A lone tryptophan sits beside a patch of leucine, isoleucine and phenylalanine side chains on this target, a phosphopantetheine attachment site family protein from Yersinia pestis. The binder is a helical minibinder of 88 residues.

Target sequence: MEQLLCEQLQLLLNVVSIQSHDNFFALGGDSFIAIRLTSVLRRNYGVELPLWKIFSVQTIAQIALVMEPAHQSAGRIQFVEDSI

Starting binder: SSELVEDIADNGAEILNFIKDNPDLFDKIKDMDKKVYKKFRKSVKGLYKSLKKFDKTDDEDEKKKIAADIYDNIKIIFDIGYDLFANQ

Structure prediction before any mutation:
Amino acid sequence: MEQLLCEQLQLLLNVVSIQSHDNFFALGGDSFIAIRLTSVLRRNYGVELPLWKIFSVQTIAQIALVMEPAHQSAGRIQFVEDSI
Amino acid sequence: SSELVEDIADNGAEILNFIKDNPDLFDKIKDMDKKVYKKFRKSVKGLYKSLKKFDKTDDEDEKKKIAADIYDNIKIIFDIGYDLFANQ
Repeated sequence: MEQLLCEQLQLLLNVVSIQSHDNFFALGGDSFIAIRLTSVLRRNYGVELPLWKIFSVQTIAQIALVMEPAHQSAGRIQFVEDSI
Repeated sequence: SSELVEDIADNGAEILNFIKDNPDLFDKIKDMDKKVYKKFRKSVKGLYKSLKKFDKTDDEDEKKKIAADIYDNIKIIFDIGYDLFANQ
């Protein structure tokens, strides 16, 4: 939800006001802020935000559209296959 | 905190899964810049190796050190991804 993202990003970025049309990166978002955001969404709200999809969108409203219901926590046991 | 350490590892794993599912990313980055491509491949390999080491380690202080390595690779991969989508 867009309002939830705005509220969480206000806390994470320590800014007074964020609108849904604001650009995550222009607000000062980076890889560290993105990691913290995904943690809060998963832990506290049961929502998954794929970190890589943040690049394909610009605004908070667009980020809300790529959020997914959290699936089971798989831990660090990812596929052990070589990708290179 | 220990939550952040685990979150870094989780995000690292999600990046590897995404890259595996999107192999054309390598060609897109290579077409953009061959030096950036080599850096991308190195960071993906480093991320994989660090995640394997993280999963084998039970010591919390060692986990923090490995997590720092994981984050360094995430940052490089994240920055390359941002440049890829920002260049129109």

At the start, binder helix 1 runs from target Arg43 past Ile35 to that tryptophan, Trp52, while helix 4 covers target Phe25, Ser31 and Phe55. Every structure and outcome here comes from computation, and nothing is measured in an experiment. Changes are always to the binder, and each step is compared with the working design, meaning the best one so far.

## Step 1: positions 18 and 82

The Phe18Met + Tyr82Arg variant is predicted to bind the target better. Methionine lies against target Trp52 as the phenylalanine did, and arginine takes over the tyrosine's contact with target Phe25. Flexible chains may settle more easily against these rings, but the partners are the same and neither change can be credited alone. Both carry forward.

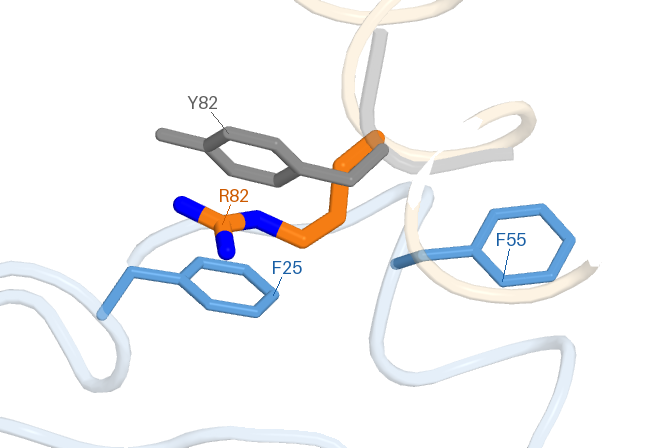
Tyr82Arg near target Phe25 and Phe55, with the old side chain in gray, the new one in orange and target residues in blue. The close-ups each come from a single predicted structure, whose polar contacts are dashed; only those that persist from model to model count as bonds in the text.

## Step 2: positions 11 and 20

With Asn11Ala + Lys20Gln on the binder, predicted binding is flat. Alanine still meets target Ile35 but gives up the asparagine's contact with target Leu51 and hydrogen bond to Thr38. Binder Glu14 gains a hydrogen bond to the target's Leu51 backbone, which may compensate, while Gln20 only grazes the target. Neither change is kept.

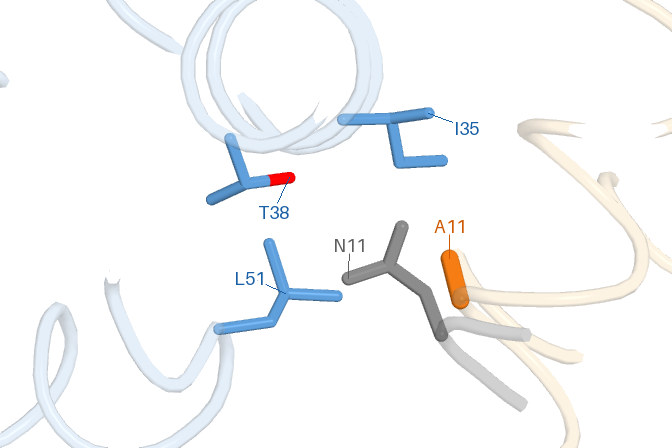
Asn11Ala beside target Ile35, Thr38 and Leu51.

## Step 3: positions 10 and 13

Asp10Pro + Ala13Leu reduces predicted target engagement. The aspartate's salt bridges to target Arg42 and Arg76 disappear, and position 13 trades target Arg76 for Ile77 and Phe79. Proline also lacks the backbone NH that a helix uses for hydrogen bonding, making it the likelier cause. The working design stands.

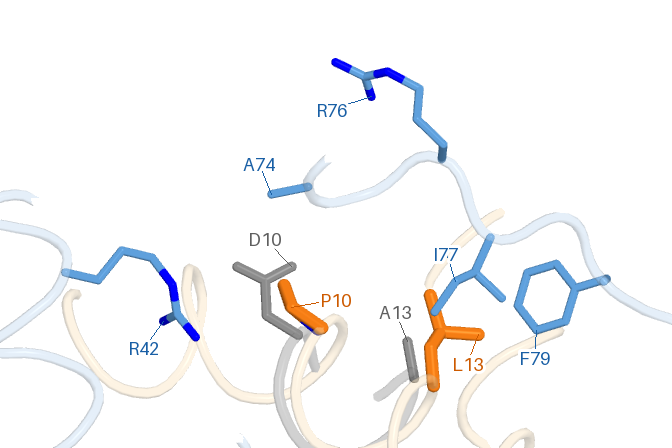
Asp10Pro + Ala13Leu with target Arg42, Arg76, Ile77 and Phe79.

## Step 4: positions 11 and 12

The Asn11Lys + Gly12Trp variant is predicted to bind far worse and is dropped. It cannot be placed reliably on the target, so there are no new contacts to interpret. Lysine may fit poorly where asparagine met target Ile35, Thr38 and Leu51, or tryptophan may need room that glycine did not.

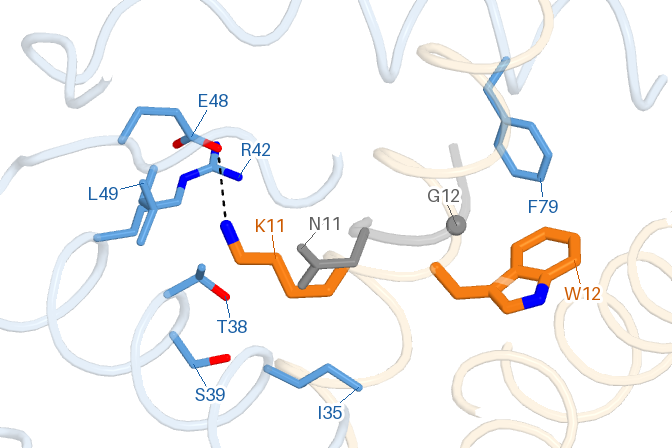
Asn11Lys + Gly12Trp with target Ile35, Thr38, Ser39 and Arg42.

## Step 5: positions 10 and 15

With Asp10Tyr + Ile15Leu on the binder, predicted binding goes up. Position 10 gives up its salt bridges to target Arg42 and Arg76, and the tyrosine instead lies against Arg42 and hydrogen bonds to target Glu48. Leu15 reaches target Phe55, whereas isoleucine only brushed target Leu51.

Tyrosine plausibly suits this spot because it offers a flat ring to the arginine and a hydroxyl to the carboxylate. Leucine branches farther from the backbone than isoleucine and generally favors a helix more. Either could drive the gain, and both join the working design.

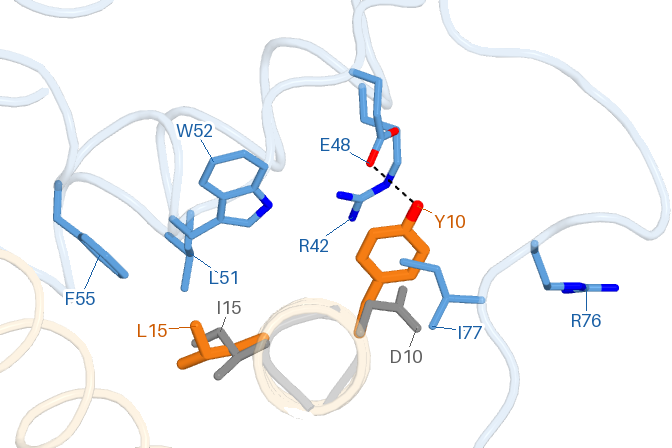
Asp10Tyr + Ile15Leu among target Arg42, Glu48, Leu51, Phe55 and Arg76.

## Step 6: positions 10 and 81

Tyr10Asp + Gly81Leu sharply reduces computed engagement. Aspartate recovers the salt bridge to target Arg76 but loses the tyrosine's contacts with Arg42 and Glu48. Leu81 presses on target Phe55, which glycine hardly reached, and binder Leu15 loses that ring. Crowding there may compound the loss of tyrosine. Neither change stays.

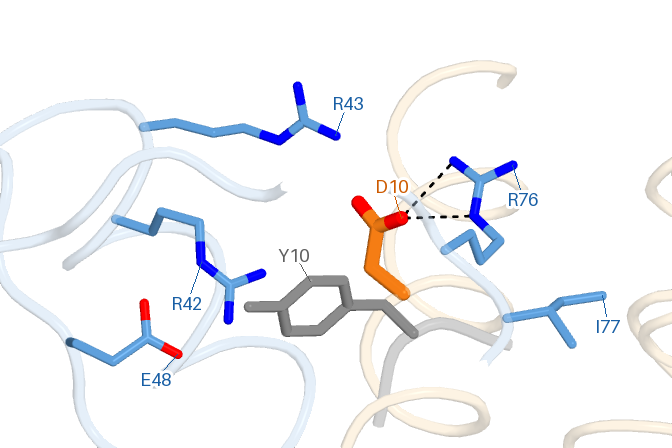
Tyr10Asp near target Arg42, Glu48 and Arg76.

## Step 7: positions 3 and 13

The Glu3Leu + Ala13Leu variant is predicted to bind about as well as the working design. Position 3 moves from target Arg43 to Ile35 and Arg36, and Leu13 spreads along Ile77, Gln78 and Phe79 in the target's C-terminal tail. The extra hydrophobic contact brings no net benefit, so the pair is set aside.

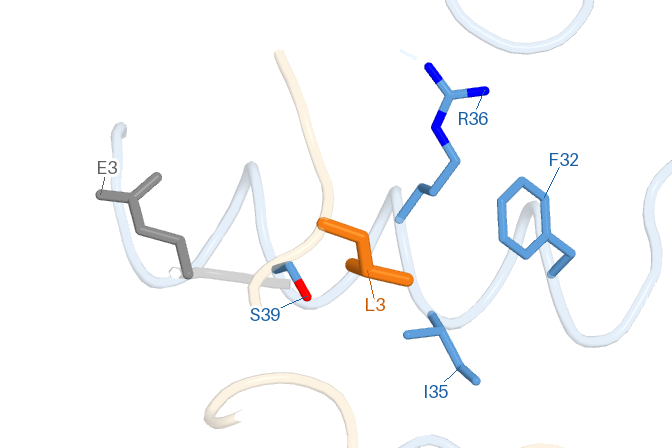
Glu3Leu near target Phe32, Ile35 and Arg36, with the old binder superimposed on the new pose.

## Step 8: positions 10 and 14

With Tyr10Lys + Glu14Trp on the binder, predicted binding falls steeply. Lysine loses the tyrosine's contacts and puts a positive charge near target Arg42, which also loses its salbridge partner, binder Asp7. Repulsion is a reasonable explanation, though the bulky Trp14, now against target Pro50 and Leu51, could contribute. Both are discarded.

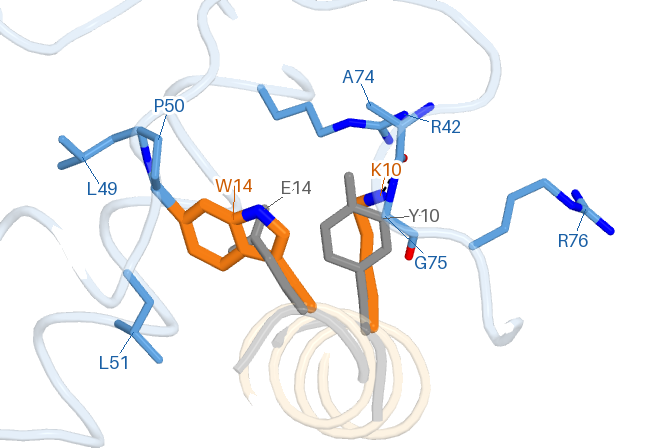
Tyr10Lys + Glu14Trp with target Arg42, Pro50 and Leu51.

## Step 9: positions 13 and 20

Ala13Tyr + Lys20Gln leaves modelled engagement comparable. The old residues only skim the target's tail, Ala13 at Ile77 and Lys20 at Val80 and Ser83, and neither replacement finds a stable partner. Both positions look peripheral, and the working design is unchanged.

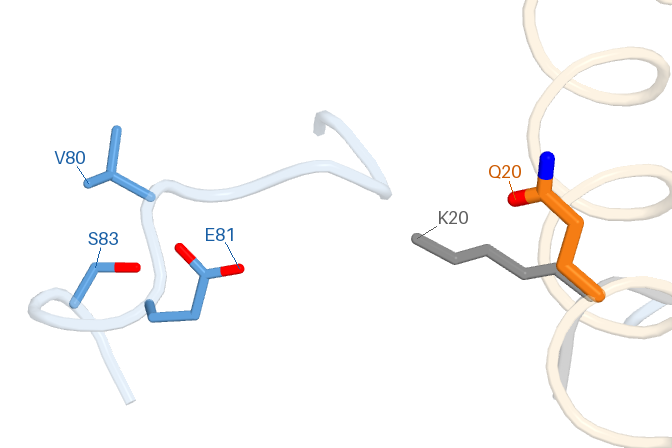
Lys20Gln near target Val80, Glu81 and Ser83.

## Step 10: positions 3 and 14

The Glu3Gln + Glu14Gln variant is expected to bind about equally well. Gln3 stays against target Arg43. Gln14 replaces a like-charge approach to target Glu48 with a hydrogen bond and adds contact with target Pro50. That looks favorable, so the contacts do not explain the flat result. Neither change is adopted.

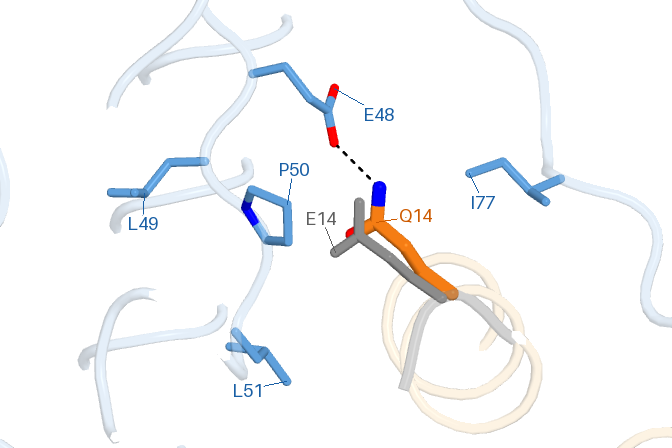
Glu14Gln beside target Glu48, Pro50 and Ile77.

## Step 11: positions 17 and 85

With Asn17Thr + Phe85Leu on the binder, predicted binding goes down. Thr17 settles on target Ile77, which asparagine only grazed. Leu85 keeps the phenylalanine's partners, target Phe55 and Ser56, but binder Leu15 loses Phe55. A phenyl ring may fit this end of the patch better than leucine does. The pair is dropped.

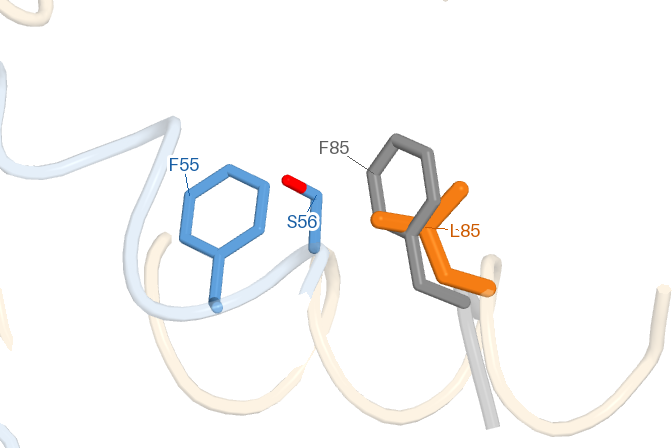
Phe85Leu against target Phe55 and Ser56.

## Step 12: positions 20 and 82

Lys20Ser + Arg82Phe lowers predicted engagement and is not kept. Ser20 meets target Phe79, Phe82 takes the arginine's place on target Phe25, and binder Leu15 again loses target Phe55. Together with step 1, this hints that position 82 prefers a flexible, positive chain to a ring, although neither step isolates it.

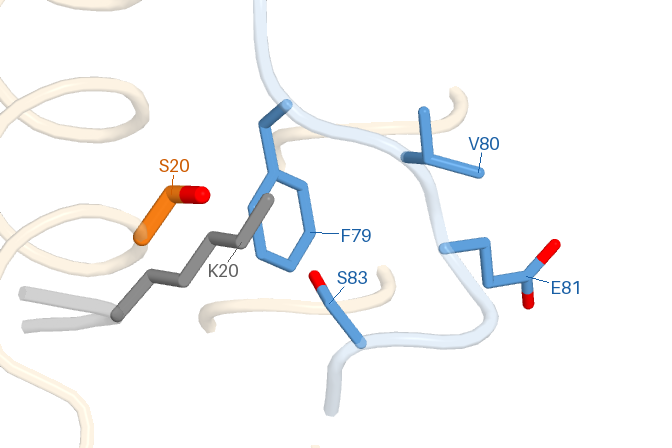
Lys20Ser near target Phe79, Val80 and Ser83.

## Step 13: positions 20 and 75

The Lys20Arg + Lys75Arg variant is predicted to bind much like the working design. Arg20 brushes target Gln78 instead of Val80 and Ser83, and position 75 stays in marginal contact with target Ser31. Swaps that preserve charge at the rim probably alter little. The lysines remain.

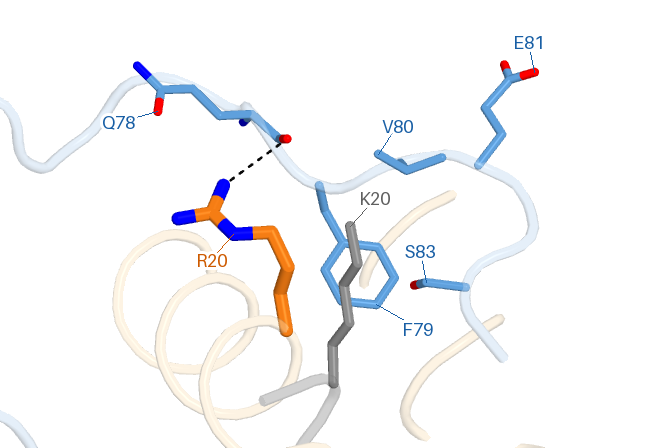
Lys20Arg near target Gln78, Val80 and Ser83.

## Step 14: positions 48 and 78

With Tyr48Gly + Phe78Asn on the binder, computed binding drops. Phe78 nestles among target Phe25, Asp30, Ser31, Ala34, Leu51 and Phe55. Asparagine hydrogen bonds to Ser31 but packs against only Leu51 and Phe55, and the binder shifts position. An underfilled pocket is a likely cause, though Gly48 also loses the tyrosine's contact with target Phe79 and may loosen helix 3. Neither carries forward.

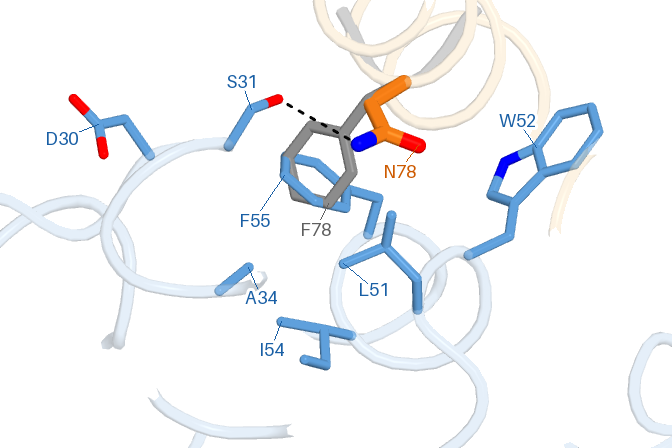
Phe78Asn among target Ser31, Ala34, Leu51 and Phe55.

## Step 15: positions 3 and 78

Glu3His + Phe78Ile reduces modelled engagement. His3 keeps contact with target Arg43 and adds a hydrogen bond to it. Ile78 retains target Leu51 and Phe55 but no longer reaches Phe25, Asp30, Ser31 or Ala34, which suggests that this pocket needs the ring's reach as well as hydrophobicity. The pair is set aside.

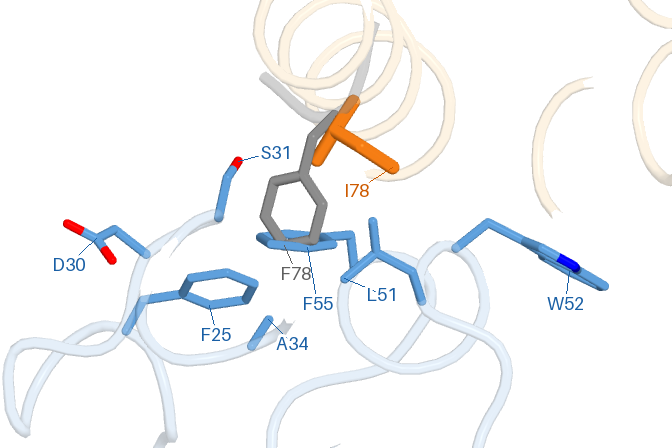
Phe78Ile with target Phe25, Asp30, Ser31, Ala34, Leu51 and Phe55.

## Step 16: positions 14 and 78

The Glu14Ile + Phe78Pro variant is predicted to bind far worse. Ile14 leaves target Glu48 and Ile77 for Trp52, and Pro78 holds only target Phe55. Binder Tyr71 loses its hydrogen bond to target Ser31, and binder Leu15 and Phe85 both lose Phe55. Proline probably distorts helix 4 besides vacating much of the pocket. Both changes are discarded.

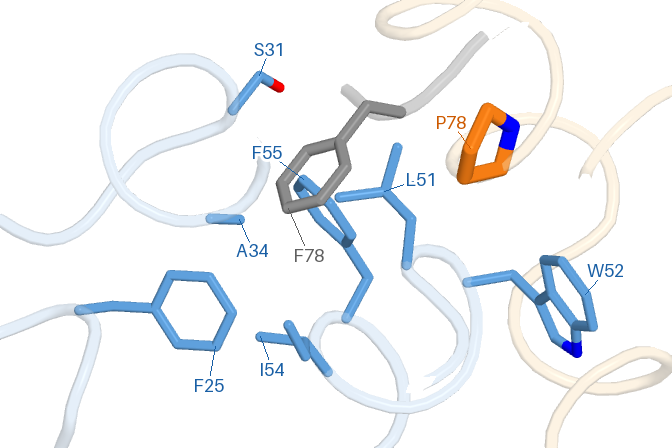
Phe78Pro with target Phe25, Ser31, Leu51 and Phe55.

## Step 17: positions 11 and 81

With Asn11Ala + Gly81Leu on the binder, predicted binding is down. Ala11 again gives up target Thr38 and Leu51, while Leu81 meets target Phe55 and binder Leu15 loses it. Asn11Ala was tolerated in step 2, and Gly81Leu also featured in the decline at step 6, so suspicion falls on the leucine, though step 2 used an earlier working design. Neither is kept.

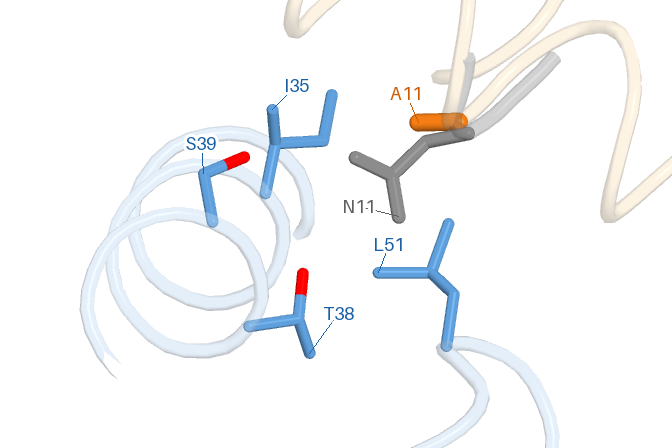
Asn11Ala near target Ile35, Thr38, Ser39 and Leu51.

## Step 18: positions 17 and 82

Asn17Asp + Arg82Lys gives comparable predicted engagement. Asp17 loses only faint contacts with the target's tail, and lysine rests on target Phe25 as arginine did. This fits the idea that a long, positive chain suits position 82. The working design stays as it is.

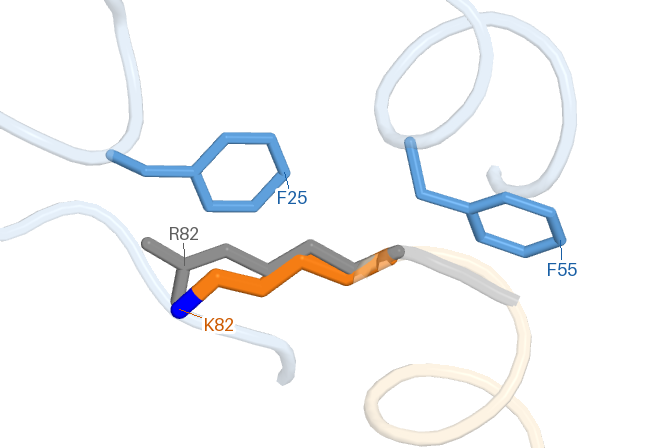
Arg82Lys beside target Phe25 and Phe55.

## Step 19: positions 4 and 85

The Leu4Phe + Phe85Trp variant is predicted to bind worse and is dropped. Phe4 keeps target Phe32 and adds Ile35 and Arg36, while Trp85 keeps target Ser56 but exchanges Phe55 for Gln58. The larger ring may not fit against Phe55, although a cost from Phe4 cannot be excluded.

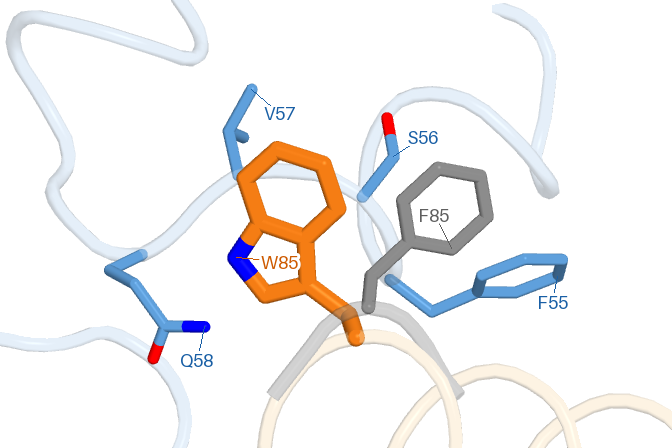
Phe85Trp near target Phe55, Ser56 and Gln58.

## What the predictions favor

The best design overall is the one from step 5, carrying Asp10Tyr + Ile15Leu + Phe18Met + Tyr82Arg. It is predicted to bind far better than the start, and its interface is modelled with confidence.

Final binder: SSELVEDIAYNGAELLNMIKDNPDLFDKIKDMDKKVYKKFRKSVKGLYKSLKKFDKTDDEDEKKKIAADIYDNIKIIFDIGRDLFANQ

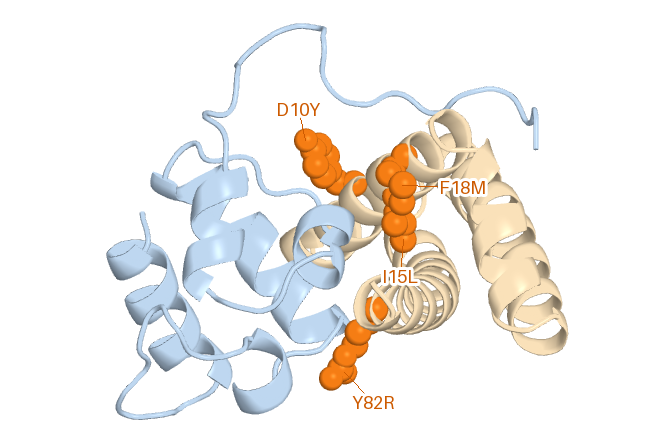
The final complex, with the target in pale blue, the binder in pale orange and side chains that differ from the start as orange spheres.

On binder helix 4, the predictions favor phenylalanine at 78 to fill the pocket between target Phe25, Ala34, Leu51 and Phe55. Around target Phe55 they favor leucine at 15, phenylalanine at 85 and glycine at 81, which appears to leave room for the others. Position 82 does well with arginine or lysine against target Phe25. Binder Tyr71 and Ile74 cover target Ile35 but are never varied.

On helix 1, the favored set has tyrosine at 10 between target Arg42 and Glu48, methionine at 18 on target Trp52, and a compact residue such as asparagine at 11. Binder Asp7, also never varied, supplies salt bridges to target Arg42 and Arg43. Positions 3, 13, 17 and 20 look more permissive, and added contact with the target's tail brings no evident gain.

The predictions argue against proline in either contact helix, lysine at 10 or 11, a smaller residue at 78, bulk at 81, and leucine or tryptophan at 85. Since every change comes paired with another, these preferences for single positions remain inferences.